Nanobody variants against the endonuclease VapC

The target is the tRNA(fMet)-specific endonuclease VapC from the Bacteroidota/Chlorobiota group: MNRSLIDTDILSYFFKGIPSVGSGFQKYLKEYNQIEISIISVYEIRSGLFAKGALKQLAEFERFLLGCNVIPLSDQSVQISAEIYGKLKKEGQRLDDIDLLVAGIALENGFSLVTNNLKHFSRIPGLSVENWNS

The starting binder is a nanobody, numbered sequentially along its chain: DVQLVESGGGSVQAGGSLRLSCAASGRTESILFMAWFRQAPGKEREFVVAIFLSAGMKSYADSVKGRFTISVDNAKDTVYLQMNSLKPEDTAVYYCAAMAVTEDNGRIYMYWGLGTQVTVSS

Structure prediction before any mutation:
């Protein structure tokens, strides 16, 4: 397995107990023993849990975050994301701003991206993509 | 540190039942979830079932749904796997696993038991 950034949908599946995702985390932690997630994924999960009023799940997520390396959105990540935006637009393609920023973070840090949204991210040059929800 | 000890393995005829136990000790308050995995000879280790201790969510592999039930004691340091309607295909070494966050260095670890053998005869 490659050193990876874990996308929001995979984290959500993990907390829902999706078996293939659980197996993916097991294999990854055996090799690297550290989880990298973006600050963007932290925002997306927190905001979703606040919207549901899911206080027990929020507390569980916050304990999980204590064990994660949360990767910030840096000026270099923003530069990379902006360059990808420009390239895709010239090719007549669209990708949501959130997805572009996540990709920029992964690329800046030399991470593969683990996501269930292969269709969107496979268009990004230089980004290796994996899906643990098979 | 977390330590996991499995028990309850053995041999049964097809259609029979077994109950596995996994006792966690050490810093059990740091455990996020506990799971059972299994490994048949010549195959990769595969997921069987997990329980998230805080929210109580449970997830089962499709191959065991309706036959296997996971539960946890009130202290949330022992999990049980009730295995009913056992098939020869369920023959494997069953491993207890726990994912925990250590407060010392803030890292996530997967802890494993040594495994318990389950053998189902046709």
């Amino acid at each position: 397995m490659n050193r990876s950034l874990i996308d929001t949908d995979i984290l959500s599946y993990f907390f829902k107990g999706i078996p293939s995702v659980g197996s993916g985390f097991q294999k990854y932690l055996k090799e690297y023993n550290q989880i990298e997630i973006s600050i963007i994924s932290v925002y997306e999960i927190r905001s979703g849990l606040f919207a549901k009023g899911a206080l027990k799940q929020l507390a569980e997520f916050e304990r999980f975050l204590l064990g994660c390396n949360v990767i910030p959105l840096s000026d270099q990540s923003v530069q990379i994301s902006a360059e990808i935006y420009g390239k895709l637009k010239k090719e007549g393609q669209r990708l949501d701003d959130i997805d572009l920023l996540v990709a920029g973070i992964a690329l800046e840090n030399g991470f593969s991206l683990v996501t269930n949204n292969l269709k969107h991210f496979s268009r990004i040059p230089g980004l290796s993509v994996e899906n643990w929800n098979s | 540190d977390v330590q996991l000890v499995e028990s309850g393995g053995g041999s049964v005829q097809a259609g029979g039942s077994l109950r596995l136990s996994c006792a966690a000790s050490g810093r059990t308050e740091s455990i996020l979830f506990m799971a059972w995995f299994r490994q048949a000879p010549g195959k990769e280790r595969e997921f069987v079932v997990a329980i998230f201790l805080s929210a109580g969510m449970k997830s089962y592999a499709d191959s065991v749904k309706g036959r296997f039930t996971i539960s946890v004691d009130n202290a949330k340091d022992t999990v049980y796997l009730q295995m009913n309607s056992l098939k020869p295909e369920d023959t494997a070494v069953y491993y207890c696993a726990a994912m925990a966050v250590t407060e010392d260095n803030g890292r996530i670890y997967m802890y494993w038991g040594l495994g318990t053998q389950v053998t189902v005869s046709s």

All structures and binding effects here come from computation, not measurement.

1. Does S59Q+G106T+I108K leave predicted binding unchanged? Result: No, it goes down. The changes put a longer polar side chain in the binder's CDR2, and a threonine and a positive charge in CDR3. Neither this variant nor the starting design settles reliably on the target, so contacts cannot explain the drop. The starting design remains the template, the best design so far and the basis for the next variant.

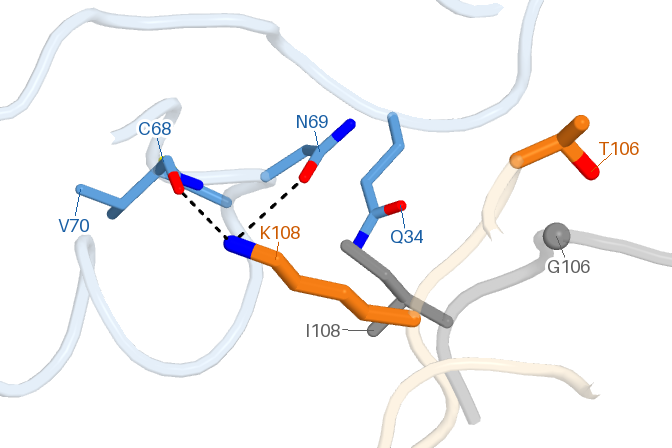
I108K and G106T near target Q34, C68, N69 and V70, with the old binder laid onto the new pose; old side chains are gray, new ones orange and target residues blue. Throughout, dashed lines are the polar contacts of just the one model drawn; only those that persist from model to model count as bonds in the text.

2. Is F52P+L53E+S59G predicted to be harmful or helpful? Result: Harmful, apparently. All three changes lie in CDR2, where two hydrophobic side chains give way to a rigid proline and a charged glutamate, and a serine becomes a flexible glycine. There is again no dependable placement from which to read a cause, and the template stays.

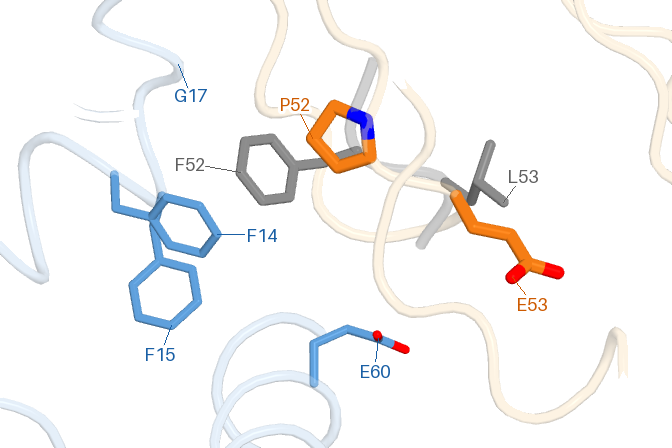
F52P and L53E, with target F14, F15, G17 and E60.

3. Does S54E+A55T+I108F do anything to predicted binding at all? Result: Yes, it strengthens it greatly. The binder now has a well-defined position on the target. In CDR2, E54 rests against target K56, A59 and E60, while T55 meets target K56, Q57 and E60 and hydrogen-bonds to E60. In CDR3, F108 nestles among target L29, I35, F64, G67 and C68, and its backbone hydrogen-bonds to that of target N33. An aromatic ring plausibly suits this greasy patch, and a hydroxyl suits the glutamate, though the gain belongs to all three changes together. This variant becomes the template.

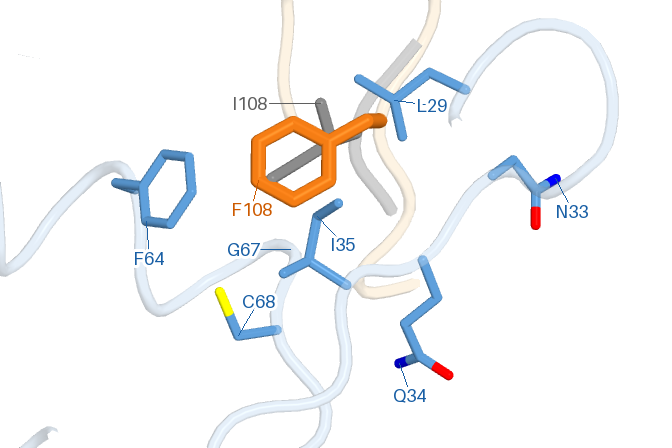
I108F, with target L29, N33, I35, F64, G67 and C68.

4. Is the M57L+R107N variant expected to keep, gain or lose binding to the target? Result: Likely to lose binding. In CDR2, M57 only grazes target F15 and K16, whereas leucine sits against K16. In CDR3, R107 lies against target N33 and hydrogen-bonds to it; the shorter asparagine keeps the contact but not the bond. That missing bond may be the cost, although the leucine could also contribute. Neither change is kept.

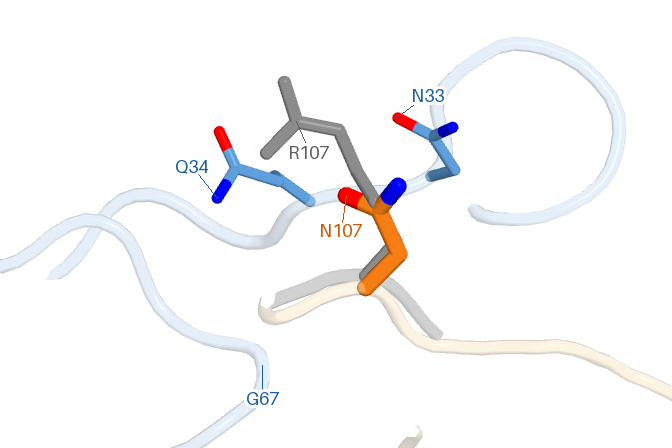
R107N, with target N33, Q34 and G67.

5. Does F52D+R107L+F108L leave predicted binding unchanged? Result: No, it goes down sharply. The variant has no reliable docking position. In the template, the binder's F52 lies against target F14 and E60, so an aspartate there would trade a ring for a negative charge beside another negative charge. Leucine cannot make R107's side-chain hydrogen bond, and at 108 it offers the hydrophobic patch less surface than phenylalanine. Any of these could matter, and the template stands.

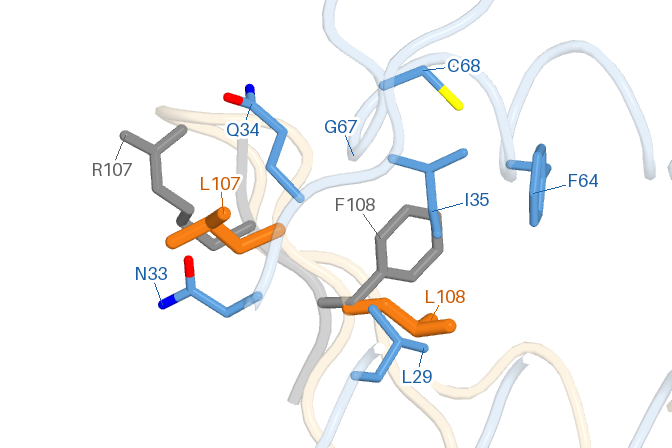
F108L and R107L near target L29, N33, I35 and F64, with the variant laid onto the earlier design's pose.

6. Is F52L+V101I predicted to be harmful or helpful? Result: Very harmful, apparently. Both changes preserve hydrophobic character, yet the model can no longer place the binder with confidence. Leucine removes the ring that meets target F14 and E60, while isoleucine enlarges a CDR3 side chain that touches target L66 and G67. This pair alone cannot show which is responsible, and it is set aside.

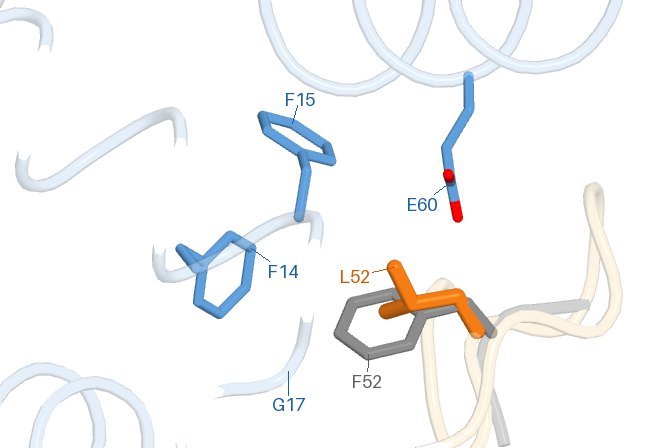
F52L, with target F14, F15, G17 and E60.

7. Does F52L by itself do anything to predicted binding? Result: Yes, it weakens it greatly. Leucine still touches target E60, but meets F15 in place of F14. Nearby, the binder's E54 loses target A59, and T55 loses both its packing and its hydrogen bond with target E60. New contacts, from the backbone of binder S30 to target R63 and from binder W112 to target Q26, do not compensate. The phenylalanine ring seems to hold CDR2 in place against the target, and its loss could account for the previous result without V101I. The template keeps F52.

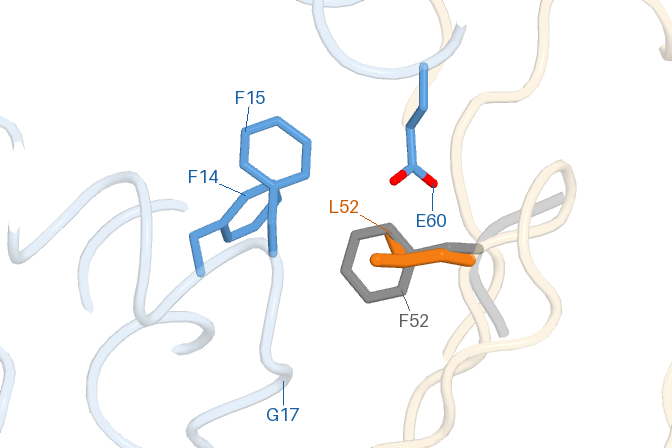
F52L as a single change, with target F14, F15, G17 and E60.

8. Is the M57Y+R107D variant expected to keep, gain or lose binding? Result: Likely to lose a great deal. No trustworthy arrangement of the two proteins emerges. Tyrosine puts a bulky ring where methionine only brushes target F15 and K16, and aspartate shortens the side chain that bonds to target N33 while reversing its charge. Crowding, the loss of that bond, or both might be at work. The template is unchanged.

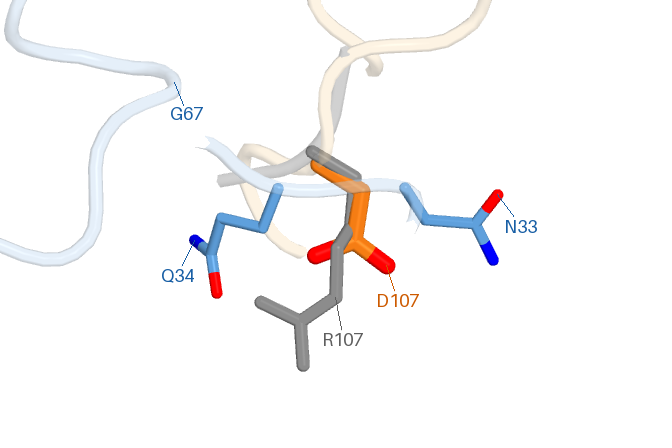
R107D, with target N33, Q34 and G67.

9. Does T55D+Y109D leave predicted binding unchanged? Result: No, it falls steeply. Of T55's partners on the target, aspartate retains only K56, giving up Q57 and the hydrogen-bonded E60. A carboxylate cannot normally donate that bond and would repel the glutamate. In CDR3, Y109's light touch on target N33 also disappears. Position 55 offers the clearer explanation, but the changes are not tested separately, and both are dropped.

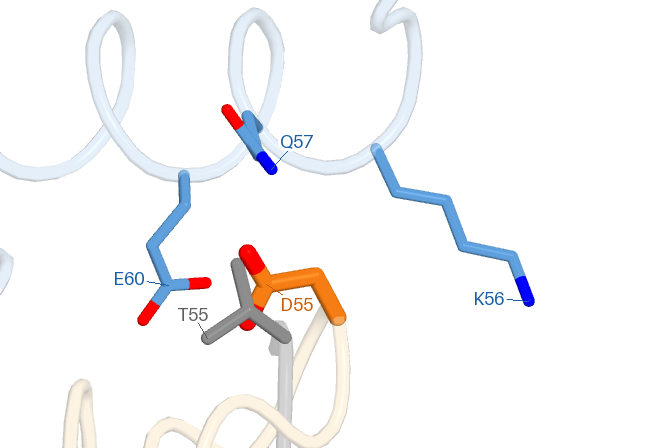
T55D, with target K56, Q57 and E60.

10. Is M99Y predicted to be harmful or helpful? Result: Very harmful, apparently. The binder's M99, in CDR3, rests on target L29, and this one change leaves the complex without a dependable structure. Methionine is slim and flexible, so a reasonable inference is that the space cannot take a broad, rigid ring with a polar tip. M99 stays.

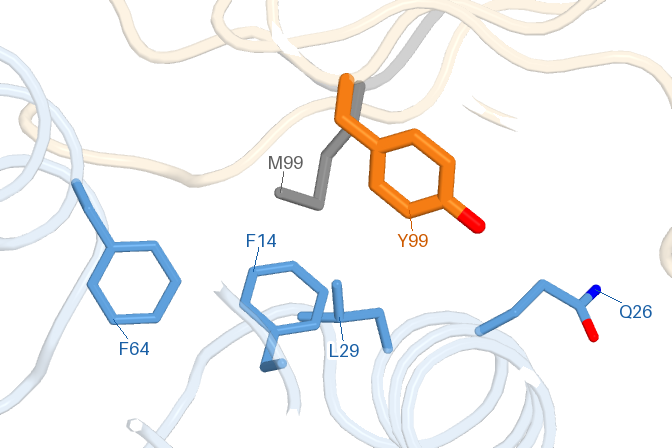
M99Y, with target F14, Q26, L29 and F64.

11. Does F52Y+F108G do anything to predicted binding at all? Result: Yes, it weakens it severely. The binder again lacks a clear position. Glycine removes the whole side chain that fills the patch around target L29, I35 and F64, while tyrosine adds a hydroxyl to the ring beside target F14 and E60. Emptying the patch is a plausible cause, but tyrosine's own effect at 52 remains unknown. The template is retained.

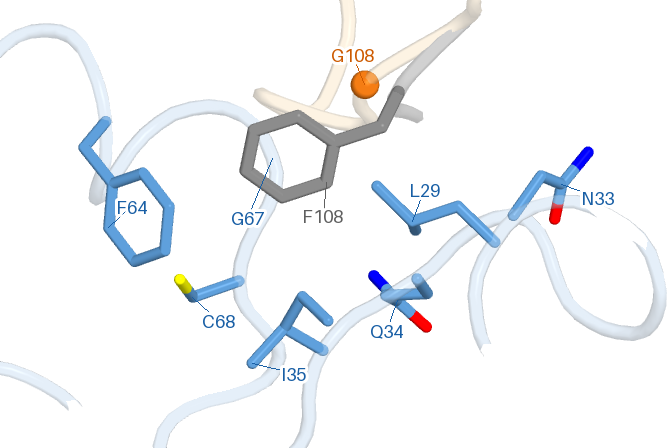
F108G near target L29, I35, F64 and C68, with the variant laid onto the earlier design's pose.

12. Is the T102D variant expected to keep, gain or lose binding? Result: Likely to gain binding. The change adds a negative charge to CDR3, but neither threonine nor aspartate makes a lasting contact with the target, so the contacts do not explain the improvement. An effect on the loop's shape is one possibility. The template now carries D102.

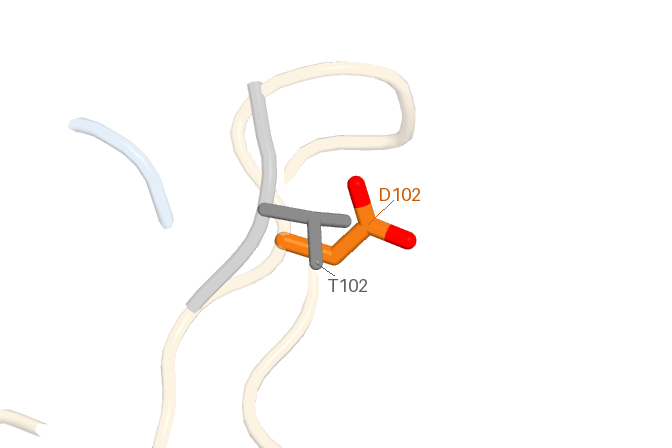
T102D, with no target residue close enough to be drawn.

13. Does S30I+F33W+G106K leave predicted binding unchanged? Result: No, it goes up. In CDR1, I30 lightly touches target L66 as well as the R63 that serine brushed, while W33 meets target F14 more loosely than phenylalanine did. In CDR3, K106 preserves glycine's backbone hydrogen bond to target Q34. Elsewhere, the binder's E29 loses a backbone hydrogen bond to target R63, and its E54 gains a salt bridge with that arginine. The charge pair may underlie the gain, though it cannot be traced to one change. All three enter the template.

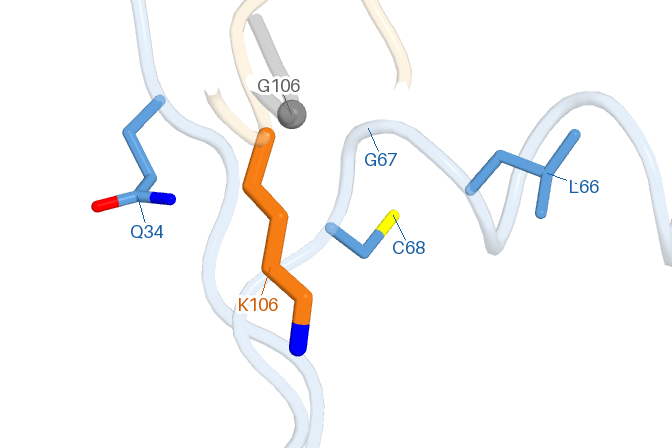
G106K, with target Q34, L66, G67 and C68.

14. Is E54D+F108Y predicted to be harmful or helpful? Result: Very harmful, apparently. The shorter D54 keeps the salt bridge to target R63 and the contact with E60, but no longer reaches A59. Y108 retains all of phenylalanine's contacts and adds a hydrogen bond to the backbone of target F64. These small differences do not readily explain so large a loss. Burying a hydroxyl among hydrophobic residues may be costly, or position 54 may need glutamate's reach. Neither change is adopted.

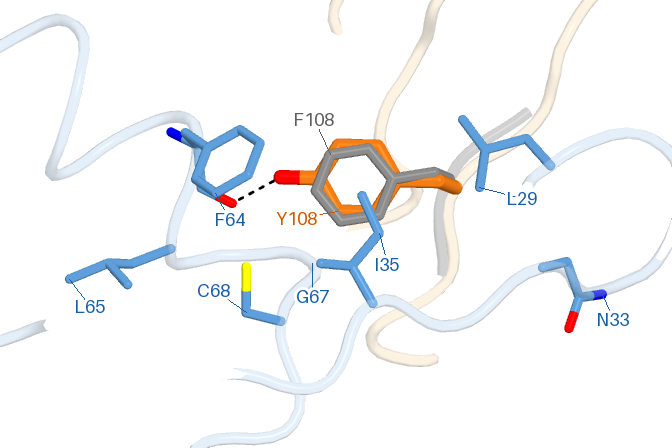
F108Y, with target L29, N33, I35, F64, G67 and C68.

15. Does S59G+V101I do anything to predicted binding at all? Result: Yes, it strengthens it. Glycine gives up serine's hydrogen bond to the backbone of target G17 and only skims that residue. Isoleucine keeps valine's contact with target L66 and also reaches R63, while the binder's L32 exchanges target R63 for F14. Improved hydrophobic packing may outweigh the lost bond. Both changes appeared earlier in poorer variants, but each time alongside a replacement of F52 and on a different template. Here both are kept.

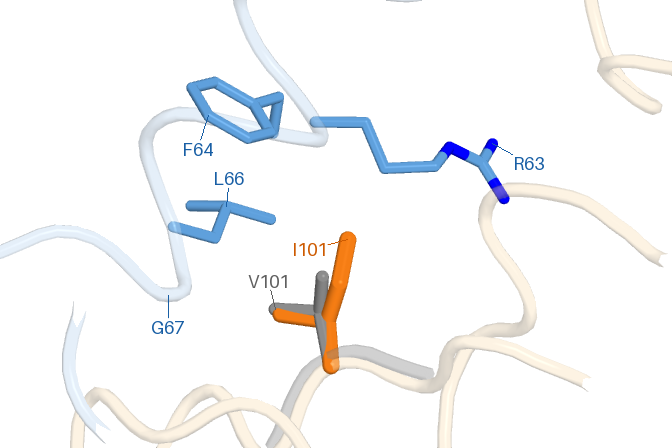
V101I, with target R63, F64, L66 and G67.

This last variant is the best overall, with a confidently modelled interface and far stronger predicted binding than the start. It carries S30I+F33W+S54E+A55T+S59G+V101I+T102D+G106K+I108F.

Its sequence is: DVQLVESGGGSVQAGGSLRLSCAASGRTEIILWMAWFRQAPGKEREFVVAIFLETGMKGYADSVKGRFTISVDNAKDTVYLQMNSLKPEDTAVYYCAAMAIDEDNKRFYMYWGLGTQVTVSS

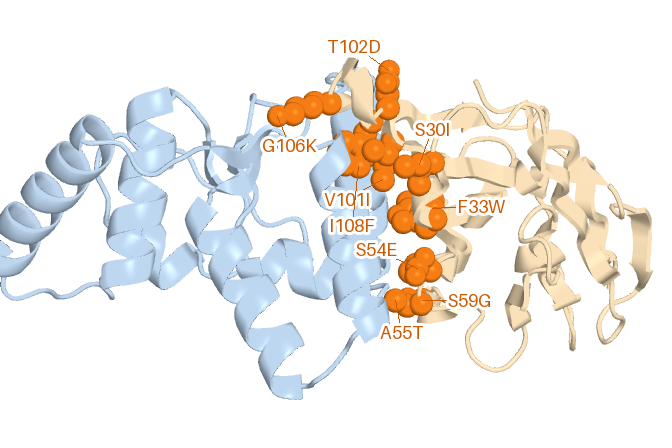
The whole final complex, with the target pale blue, the binder pale orange and side chains that differ from the start as orange spheres.

What does this target want from a binder? The predictions favor hydrophobic side chains at the core of the interface: phenylalanine at binder position 52 against target F14, F15 and E60, phenylalanine at 108 in the patch lined by target L29, I35 and F64, and a flexible methionine at 99 against target F14 and L29. The binder's L32, W33, I101 and M110 extend this surface, with its framework residues F37, F47 and W112 covering target P19 and Q26.

Around that core, the predictions favor matched polar partners: glutamate at 54 for target R63, threonine at 55 for target E60, arginine at 107 for target N33, and a CDR3 backbone placed to bond with target N33 and Q34. Aspartate at 102 is also favored, without a direct contact.

The clearest changes to avoid are leucine at 52 and tyrosine at 99, each sharply unfavorable by itself. On the less direct evidence of combined changes, the predictions also discourage aspartate at 54 or 55, replacing R107, and making F108 smaller or more polar, even when that adds a hydrogen bond.